The starting design was an 84-residue helical minibinder against acylphosphatase. It lay with its second and third helices against the target, while the first helix reached one edge of the site. All structures and binding effects described here were computed, not measured.

Target sequence: MTDETLRLTARITGVVQGVGFRYWTARKADELLLKGTVRNSADGSVELVAEGSAADVDSIVKWLHSSRAPGRVENVDFQVSDATGEFDDFRIID

Starting binder: MEEIFREALRRSGGGPLEDAASLIDFAENLEVVLNRRGLFDREVKEEFRRIVDEFFSLPEFSEAARRRFLRDLFEVLEEIRRRR

A model of the two together, with the target as the first chain:
């Protein structure tokens, strides 16, 4: 009864590279059974793509705004769309 | 396997990995390199996550913890090689 699978696409800015942010994002995504990717971008931001239930997408968005995310998140610019189903796991990529 | 390690180090800026943040950044980039080469399956991922989690469970950074962290990561690479 969970045919509502969503895709989160987010661009995270702040002090978010070189501080373990990708690792902890991947750990949180795994905890929530989200699938997708996290990557560092050349402009200093981090890009997150995560697919899963609406509740789990909401949870990782809230986590990104929390003081528990490493570094210093200054802004999260995100969009939600229908999931593609293309991911089989959550990975740190380039 | 040393080539994979060196590539991850270059992606991390080539520095001496002397603090916890730089070590974790290095492990992130090692995952990137392994993914590009098709060598980061679920078993390898679980080992990486365990190694990083154990490192962060320590109360403070030490040279012994740094050496163990790097050695454990290298052993995962050697296990990948042996499976081939």
């Amino acid at each position: 009864m969970t045919d509502e699978t969503l895709r989160l696409t987010a661009r995270i800015t702040g002090v978010v590279q070189g501080v373990g942010f990708r690792y902890w994002t991947a750990r949180k995504a795994d905890e929530l059974l989200l699938k997708g990717t996290v990557r560092n971008s050349a402009d200093g931001s981090v890009e997150l793509v995560a697919e899963g239930s609406a509740a789990d997408v909401d949870s990782i968005v809230k986590w990104l705004h929390s003081s528990r995310a490493p570094g210093r998140v200054e802004n999260v610019d995100f969009q939600v769309s229908d999931a593609t189903g293309e991911f089989d796991d959550f990975r740190i990529i380039d | 396997m040393e080539e994979i390690f060196r590539e991850a180090l270059r992606r991390s800026g080539g520095g001496p990995l002397e603090d916890a943040a730089s070590l974790i950044d290095f492990a992130e980039n090692l995952e990137v390199v392994l993914n590009r080469r098709g060598l980061f399956d679920r078993e390898v991922k679980e080992e990486f996550r365990r190694i990083v989690d154990e490192f962060f469970s320590l109360p403070e950074f030490s040279e012994a913890a740094r050496r163990r962290f790097l050695r454990d990561l290298f052993e995962v690479l050697e296990e990948i090689r042996r499976r081939r």

On binder helix 2, Glu28 sat at the start of a target helix, hydrogen-bonding to the backbone of Arg22 and Tyr23. Farther along, binder Glu31, Val32, Asn35 and Arg36 followed the target's tail, Ile92 to Asp94. Binder helix 3 covered target Tyr23 and Trp24 and formed salt bridges with target Arg27, Asp30 and Asp89.

## Design 1

Glu28→Arg/Glu31→Lys reversed two binder charges. Glu28 had paired with target Arg22, and Glu31 had hydrogen-bonded to the backbone of target Ile92. Predicted binding was greatly weakened relative to the start. No reliable pose emerged, plausibly because positive charges suit neither target Arg22 nor the exposed backbone amides beside it.

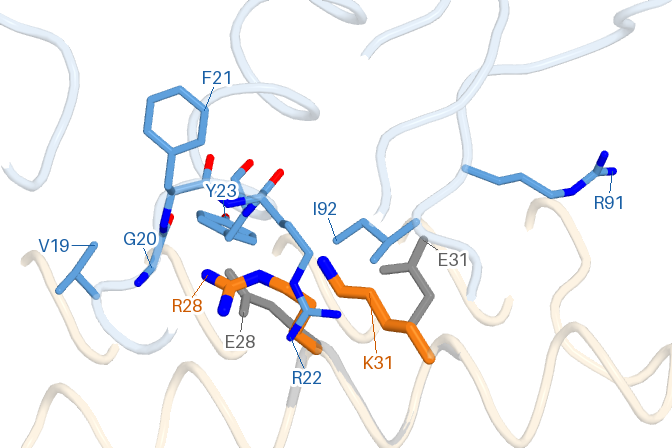
Glu28→Arg/Glu31→Lys laid onto the earlier pose near target Arg22, Tyr23 and Ile92, with old side chains gray, new ones orange and target residues blue. The close-ups each come from a single predicted structure, whose polar contacts are dashed; only those that persist from model to model count as bonds in the text.

## Design 2

Arg11→Lys/Asp53→Leu changed the helix 1 partner of target Asp94 and a helix 3 residue that had bonded to target Tyr23 and Arg27. This variant was predicted to lose affinity. Lys11 kept its salt bridge, but Leu53 merely rested against target Arg27, and binder Asn35 lost its backbone bond. The missing polar contacts probably mattered.

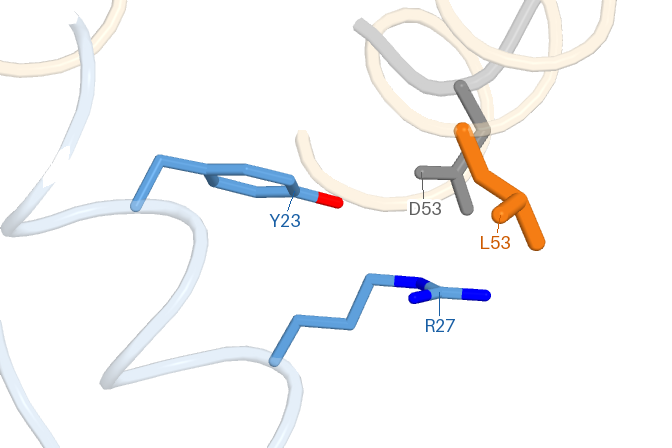
Asp53→Leu beside target Tyr23 and Arg27.

## Design 3

In Glu31→Gly/Arg36→Ala/Arg42→Asp, the first two residues had held target Ile92 and Asp94, while Arg42 had no steady partner. In terms of modelled binding, this was a large step backward. The binder could not be placed with confidence, perhaps because it had less grip on the tail and glycine loosened its helix.

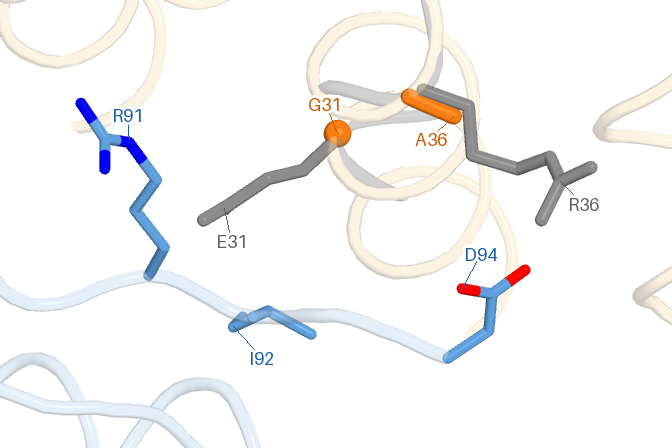
Glu31→Gly/Arg36→Ala laid onto the earlier pose near target Arg91, Ile92 and Asp94.

## Design 4

Glu31→Phe/Asp53→Arg replaced the acids touching target Ile92 and Arg27, respectively. With these edits in place, the binder was predicted to fall far short of the running best. Its position was uncertain, but an arginine facing target Arg27 would likely turn attraction into repulsion.

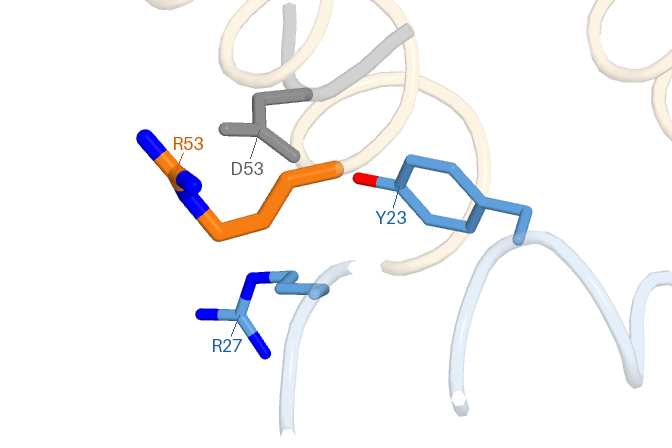
Asp53→Arg with target Tyr23 and Arg27.

## Design 5

Ala21→Leu/Glu28→Lys enlarged a residue that had grazed target Gly18 and Val19 and reversed the charge facing target Arg22. Affinity was estimated to be far lower than that of the running best. No dependable pose was found, again suggesting that binder position 28 rejects positive charge, though the leucine may have contributed.

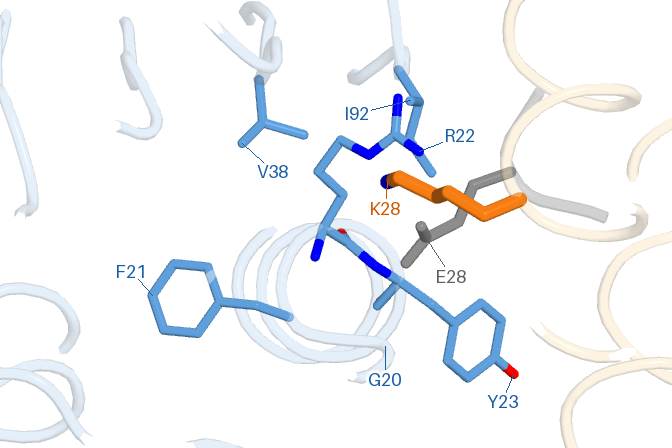
Glu28→Lys laid onto the earlier pose near target Gly20, Arg22 and Tyr23.

## Design 6

Val32→Ala/Glu46→Arg trimmed a side chain lying against target Ile92, Ile93 and Asp94 and changed a helix 3 residue with no lasting target contact. The predicted effect on affinity was beneficial, and this became the running best.

Ala32 kept the same neighbours, while Arg46 found no steady partner. Binder Arg11 now packed against target Asp94, and binder Asn35 against target Arg91. The smaller side chain may have let the tail settle closer, although Arg46 could have helped through longer-range attraction to the target's acids.

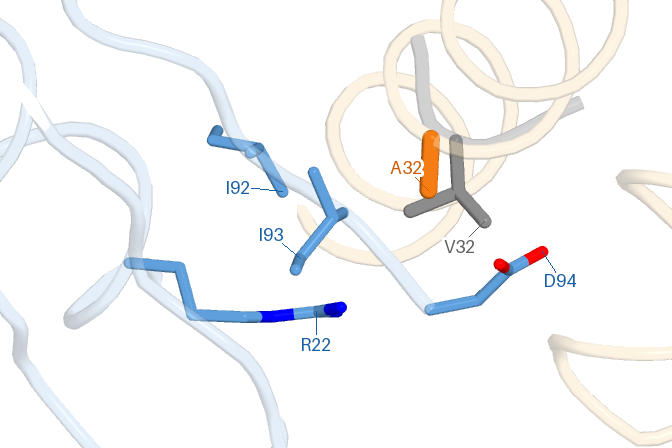
Val32→Ala beside target Ile92, Ile93 and Asp94.

## Design 7

Arg11→Glu/Glu28→Asp reversed the charge paired with target Asp94 and shortened the acid paired with target Arg22. Computed binding was essentially unchanged, and the edits were not kept. Glu11 put a like charge near target Asp94. Asp28 lost the salt bridge but still bonded to the backbone of target Tyr23, suggesting that a shorter acid could serve here.

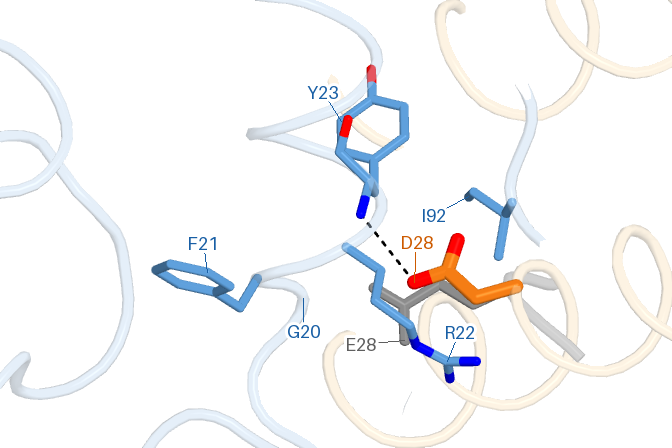
Glu28→Asp among target Arg22, Tyr23 and Ile92.

## Design 8

Ala32→Asn/Arg49→Lys altered the small residue against the tail and an arginine that had touched target Tyr23 and paired with target Asp30. The variant was expected to lose much of its affinity. It had no trustworthy pose. Asparagine may fit poorly against the tail's isoleucines, and lysine lacks arginine's flat packing surface.

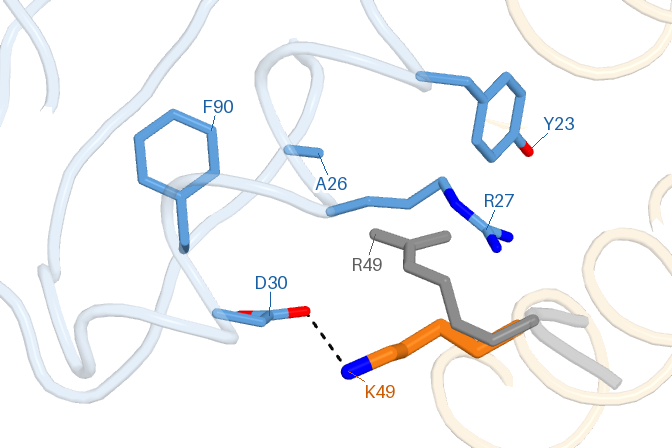
Arg49→Lys near target Tyr23, Arg27 and Asp30.

## Design 9

Ile24→Asn/Glu31→Asn changed residues that had brushed target Gly20 and Tyr23 and leaned on target Ile92, respectively. For predicted binding, this was a major setback. The binder's placement was unresolved, possibly because short polar side chains offered these surfaces too little nonpolar contact.

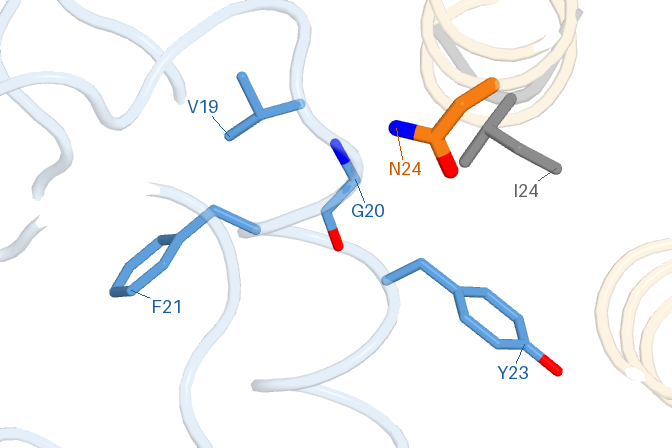
Ile24→Asn laid onto the earlier pose near target Gly20 and Tyr23.

## Design 10

Ile24→Val/Arg49→Met shortened the residue skimming target Gly20 and Tyr23 and replaced the arginine spanning target Tyr23 and Asp30. With both in place, the binder underperformed the running best in the predictions.

Val24 packed more fully against its neighbours, but Met49 touched only target Arg27, and binder Lys45 let go of target Asp89. The losses along helix 3 probably outweighed any gain on helix 2.

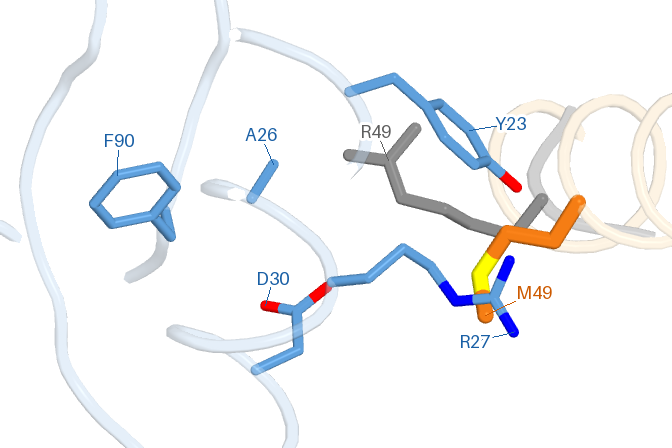
Arg49→Met with target Tyr23, Arg27 and Asp30.

## Design 11

Asp25→Gln/Ala32→Trp neutralized an acid touching target Gly18 and Arg22 and put a large ring at the position facing the tail. Estimated affinity was far below that of the running best.

Gln25 lay against target Val19, Trp32 made no steady contact, and binder Arg11 lost target Asp94. Tryptophan may have been too large for the original seating, while glutamine gave up a salt bridge.

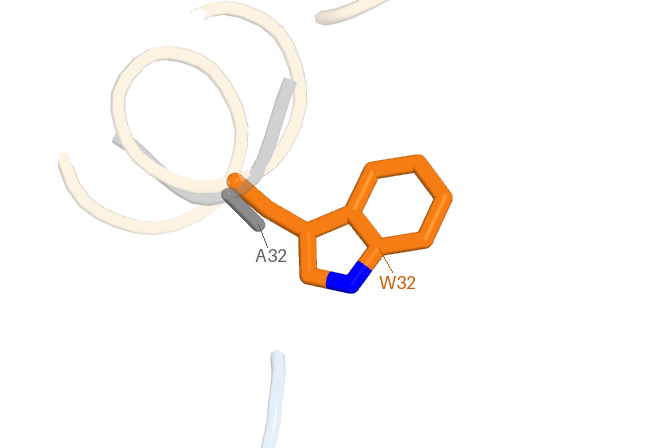
Ala32→Trp with the old binder laid onto the new pose and no target residue close enough to draw.

## Design 12

Asn29→Asp/Ala32→Met changed a hydrogen-bond partner of target Arg22 and the alanine against the tail. The computed effect on affinity was detrimental. Asp29 gained a salt bridge to target Arg22 and Met32 kept the tail contacts, but binder Arg11 no longer packed against target Asp94. These contacts explain little, though methionine may have crowded the tail.

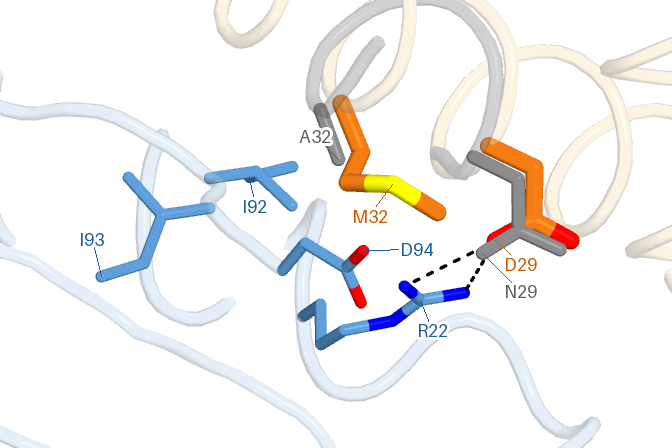
Asn29→Asp/Ala32→Met beside target Arg22, Ile92, Ile93 and Asp94.

## Design 13

Ile24→Val/Glu28→Asp/Arg49→Phe changed three residues around target Tyr23. Glu28 had also paired with target Arg22, while Arg49 had paired with target Asp30 but sat near the like charge of target Arg27. Predicted binding improved, and all three edits were carried forward.

Val24 nestled against target Gly20 and Tyr23, and Asp28 held both target Arg22 and the Tyr23 backbone. Phe49 lay against target Tyr23 and Arg27, and binder Asp25 gained a bond to the backbone of target Gly18. The ring plausibly removed repulsion while preserving the tyrosine contact that methionine had lost, but no edit was tested alone.

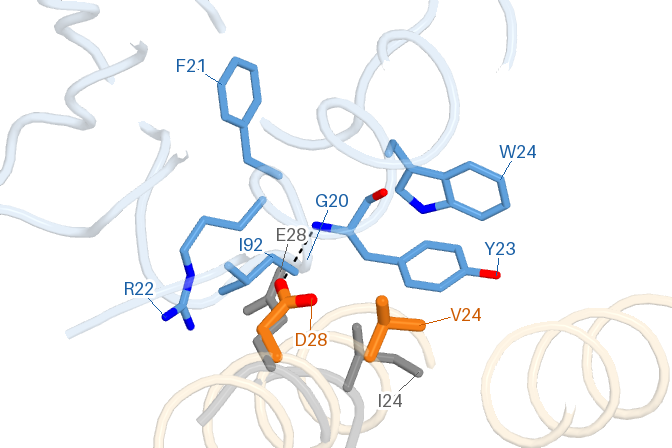
Ile24→Val/Glu28→Asp among target Gly20, Arg22, Tyr23 and Ile92.

## Design 14

Ala21→Phe/Asp28→Trp/Glu31→Val replaced residues touching target Val19, Arg22 and Ile92, respectively. This variant was predicted to lose affinity sharply. No convincing pose remained. Tryptophan probably could neither fit at the start of the target helix nor replace the acid's bonds there.

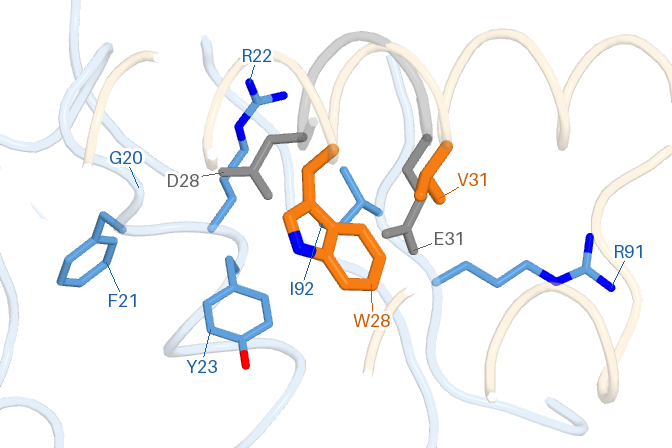
Asp28→Trp/Glu31→Val near target Arg22, Tyr23 and Ile92.

## Design 15

Phe5→Trp/Glu31→Met changed a helix 1 residue with no steady target contact and a glutamate that by now only packed against target Ile92. In terms of modelled binding, this was an improvement, and it became the running best.

Met31 kept that packing, and Trp5 stayed off the interface. Binder Arg42 and Lys45 gained salt bridges to target Asp89, and binder Phe49 reached target Ala26, although binder Asn35 lost its bond to the target backbone. Methionine may cover an isoleucine without the cost of burying a charge, while tryptophan could have acted within the binder's fold.

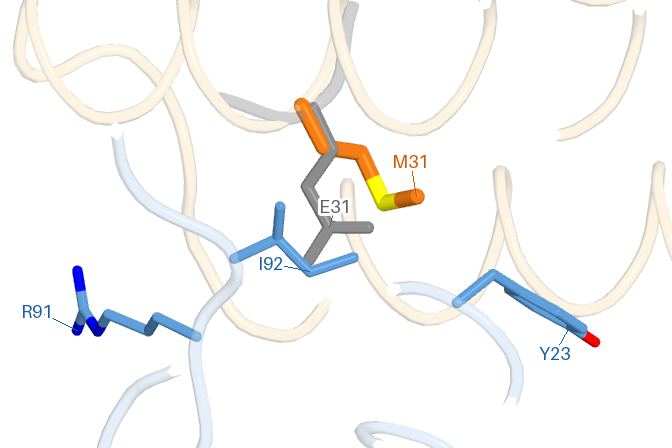
Glu31→Met beside target Tyr23, Arg91 and Ile92.

## Design 16

Val24→Glu/Asp25→Gln/Asp28→Leu put a charge where valine had met target Gly20 and Tyr23 and replaced both acids paired with target Arg22. So edited, the binder was expected to underperform the running best by a wide margin. It could not be placed reliably, likely because that arginine had lost its charged partners.

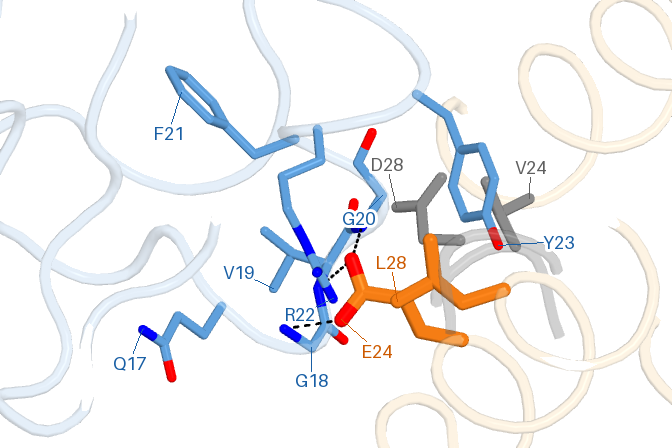
Val24→Glu/Asp28→Leu near target Gly20, Arg22 and Tyr23.

## Design 17

Asp25→Val/Asn35→Thr replaced an acid bonded to target Gly18 and Arg22 and an amide bonded to target Arg91. Affinity was estimated to be lower than that of the running best.

Thr35 touched target Arg91 and bonded to the backbone of target Ile92, whereas Val25 only rested against target Val19. Losing the aspartate's salt bridge and backbone bond seemed the likelier cause.

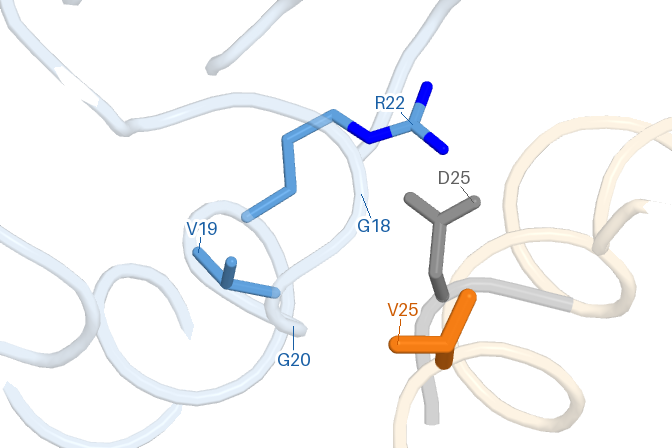
Asp25→Val with target Gly18, Val19 and Arg22.

## Design 18

Ala32→Ile/Asn35→Leu/Arg36→Pro changed the stretch that had held target Arg91 through Asp94. The predicted effect on affinity was severely detrimental. No clear pose survived. Proline probably disturbed helix 2 as well as removing a salt bridge, and isoleucine may have crowded the tail.

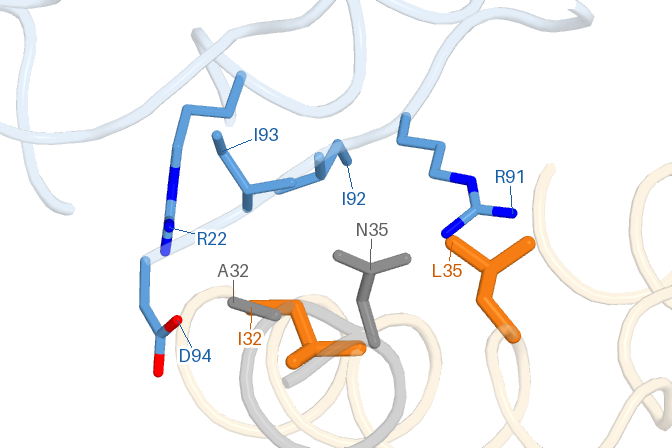
Ala32→Ile/Asn35→Leu near target Arg91, Ile92, Ile93 and Asp94.

## The overall best

Design 15 was the best overall, with predicted binding far better than the start's and a confidently modelled interface. It carried Phe5→Trp/Ile24→Val/Glu28→Asp/Glu31→Met/Val32→Ala/Glu46→Arg/Arg49→Phe.

Final binder: MEEIWREALRRSGGGPLEDAASLVDFADNLMAVLNRRGLFDREVKREFFRIVDEFFSLPEFSEAARRRFLRDLFEVLEEIRRRR

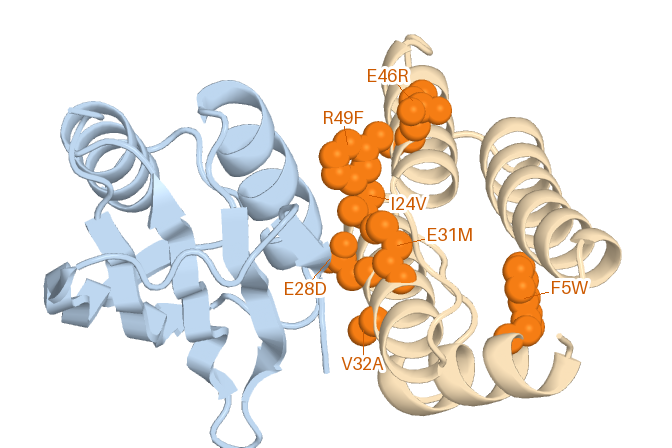
The final complex, with the target pale blue, the binder pale orange and side chains that differ from the start as orange spheres.

## What this target wants

Because edits always came in groups, these preferences are inferences. On binder helix 2, the predictions favored acids at positions 25 and 28, pairing with target Arg22 and bonding to the nearby backbone. They also favored modest nonpolar side chains: valine at 24 against target Gly20 and Tyr23, methionine at 31 against target Ile92, and alanine at 32 against the tail.

On helix 3, the favored design covered target Tyr23 and Trp24 with Phe49, Val52 and Phe56, and kept Asp53 opposite target Arg27. Positive binder residues lined the rim, with Arg11 and Arg36 meeting target Asp94, and Arg42 and Lys45 meeting target Asp89.

The predictions disfavored designs that removed the acid at binder position 25, 28 or 53, made position 24 polar, enlarged Ala32, or put glycine or proline into the contact face of helix 2.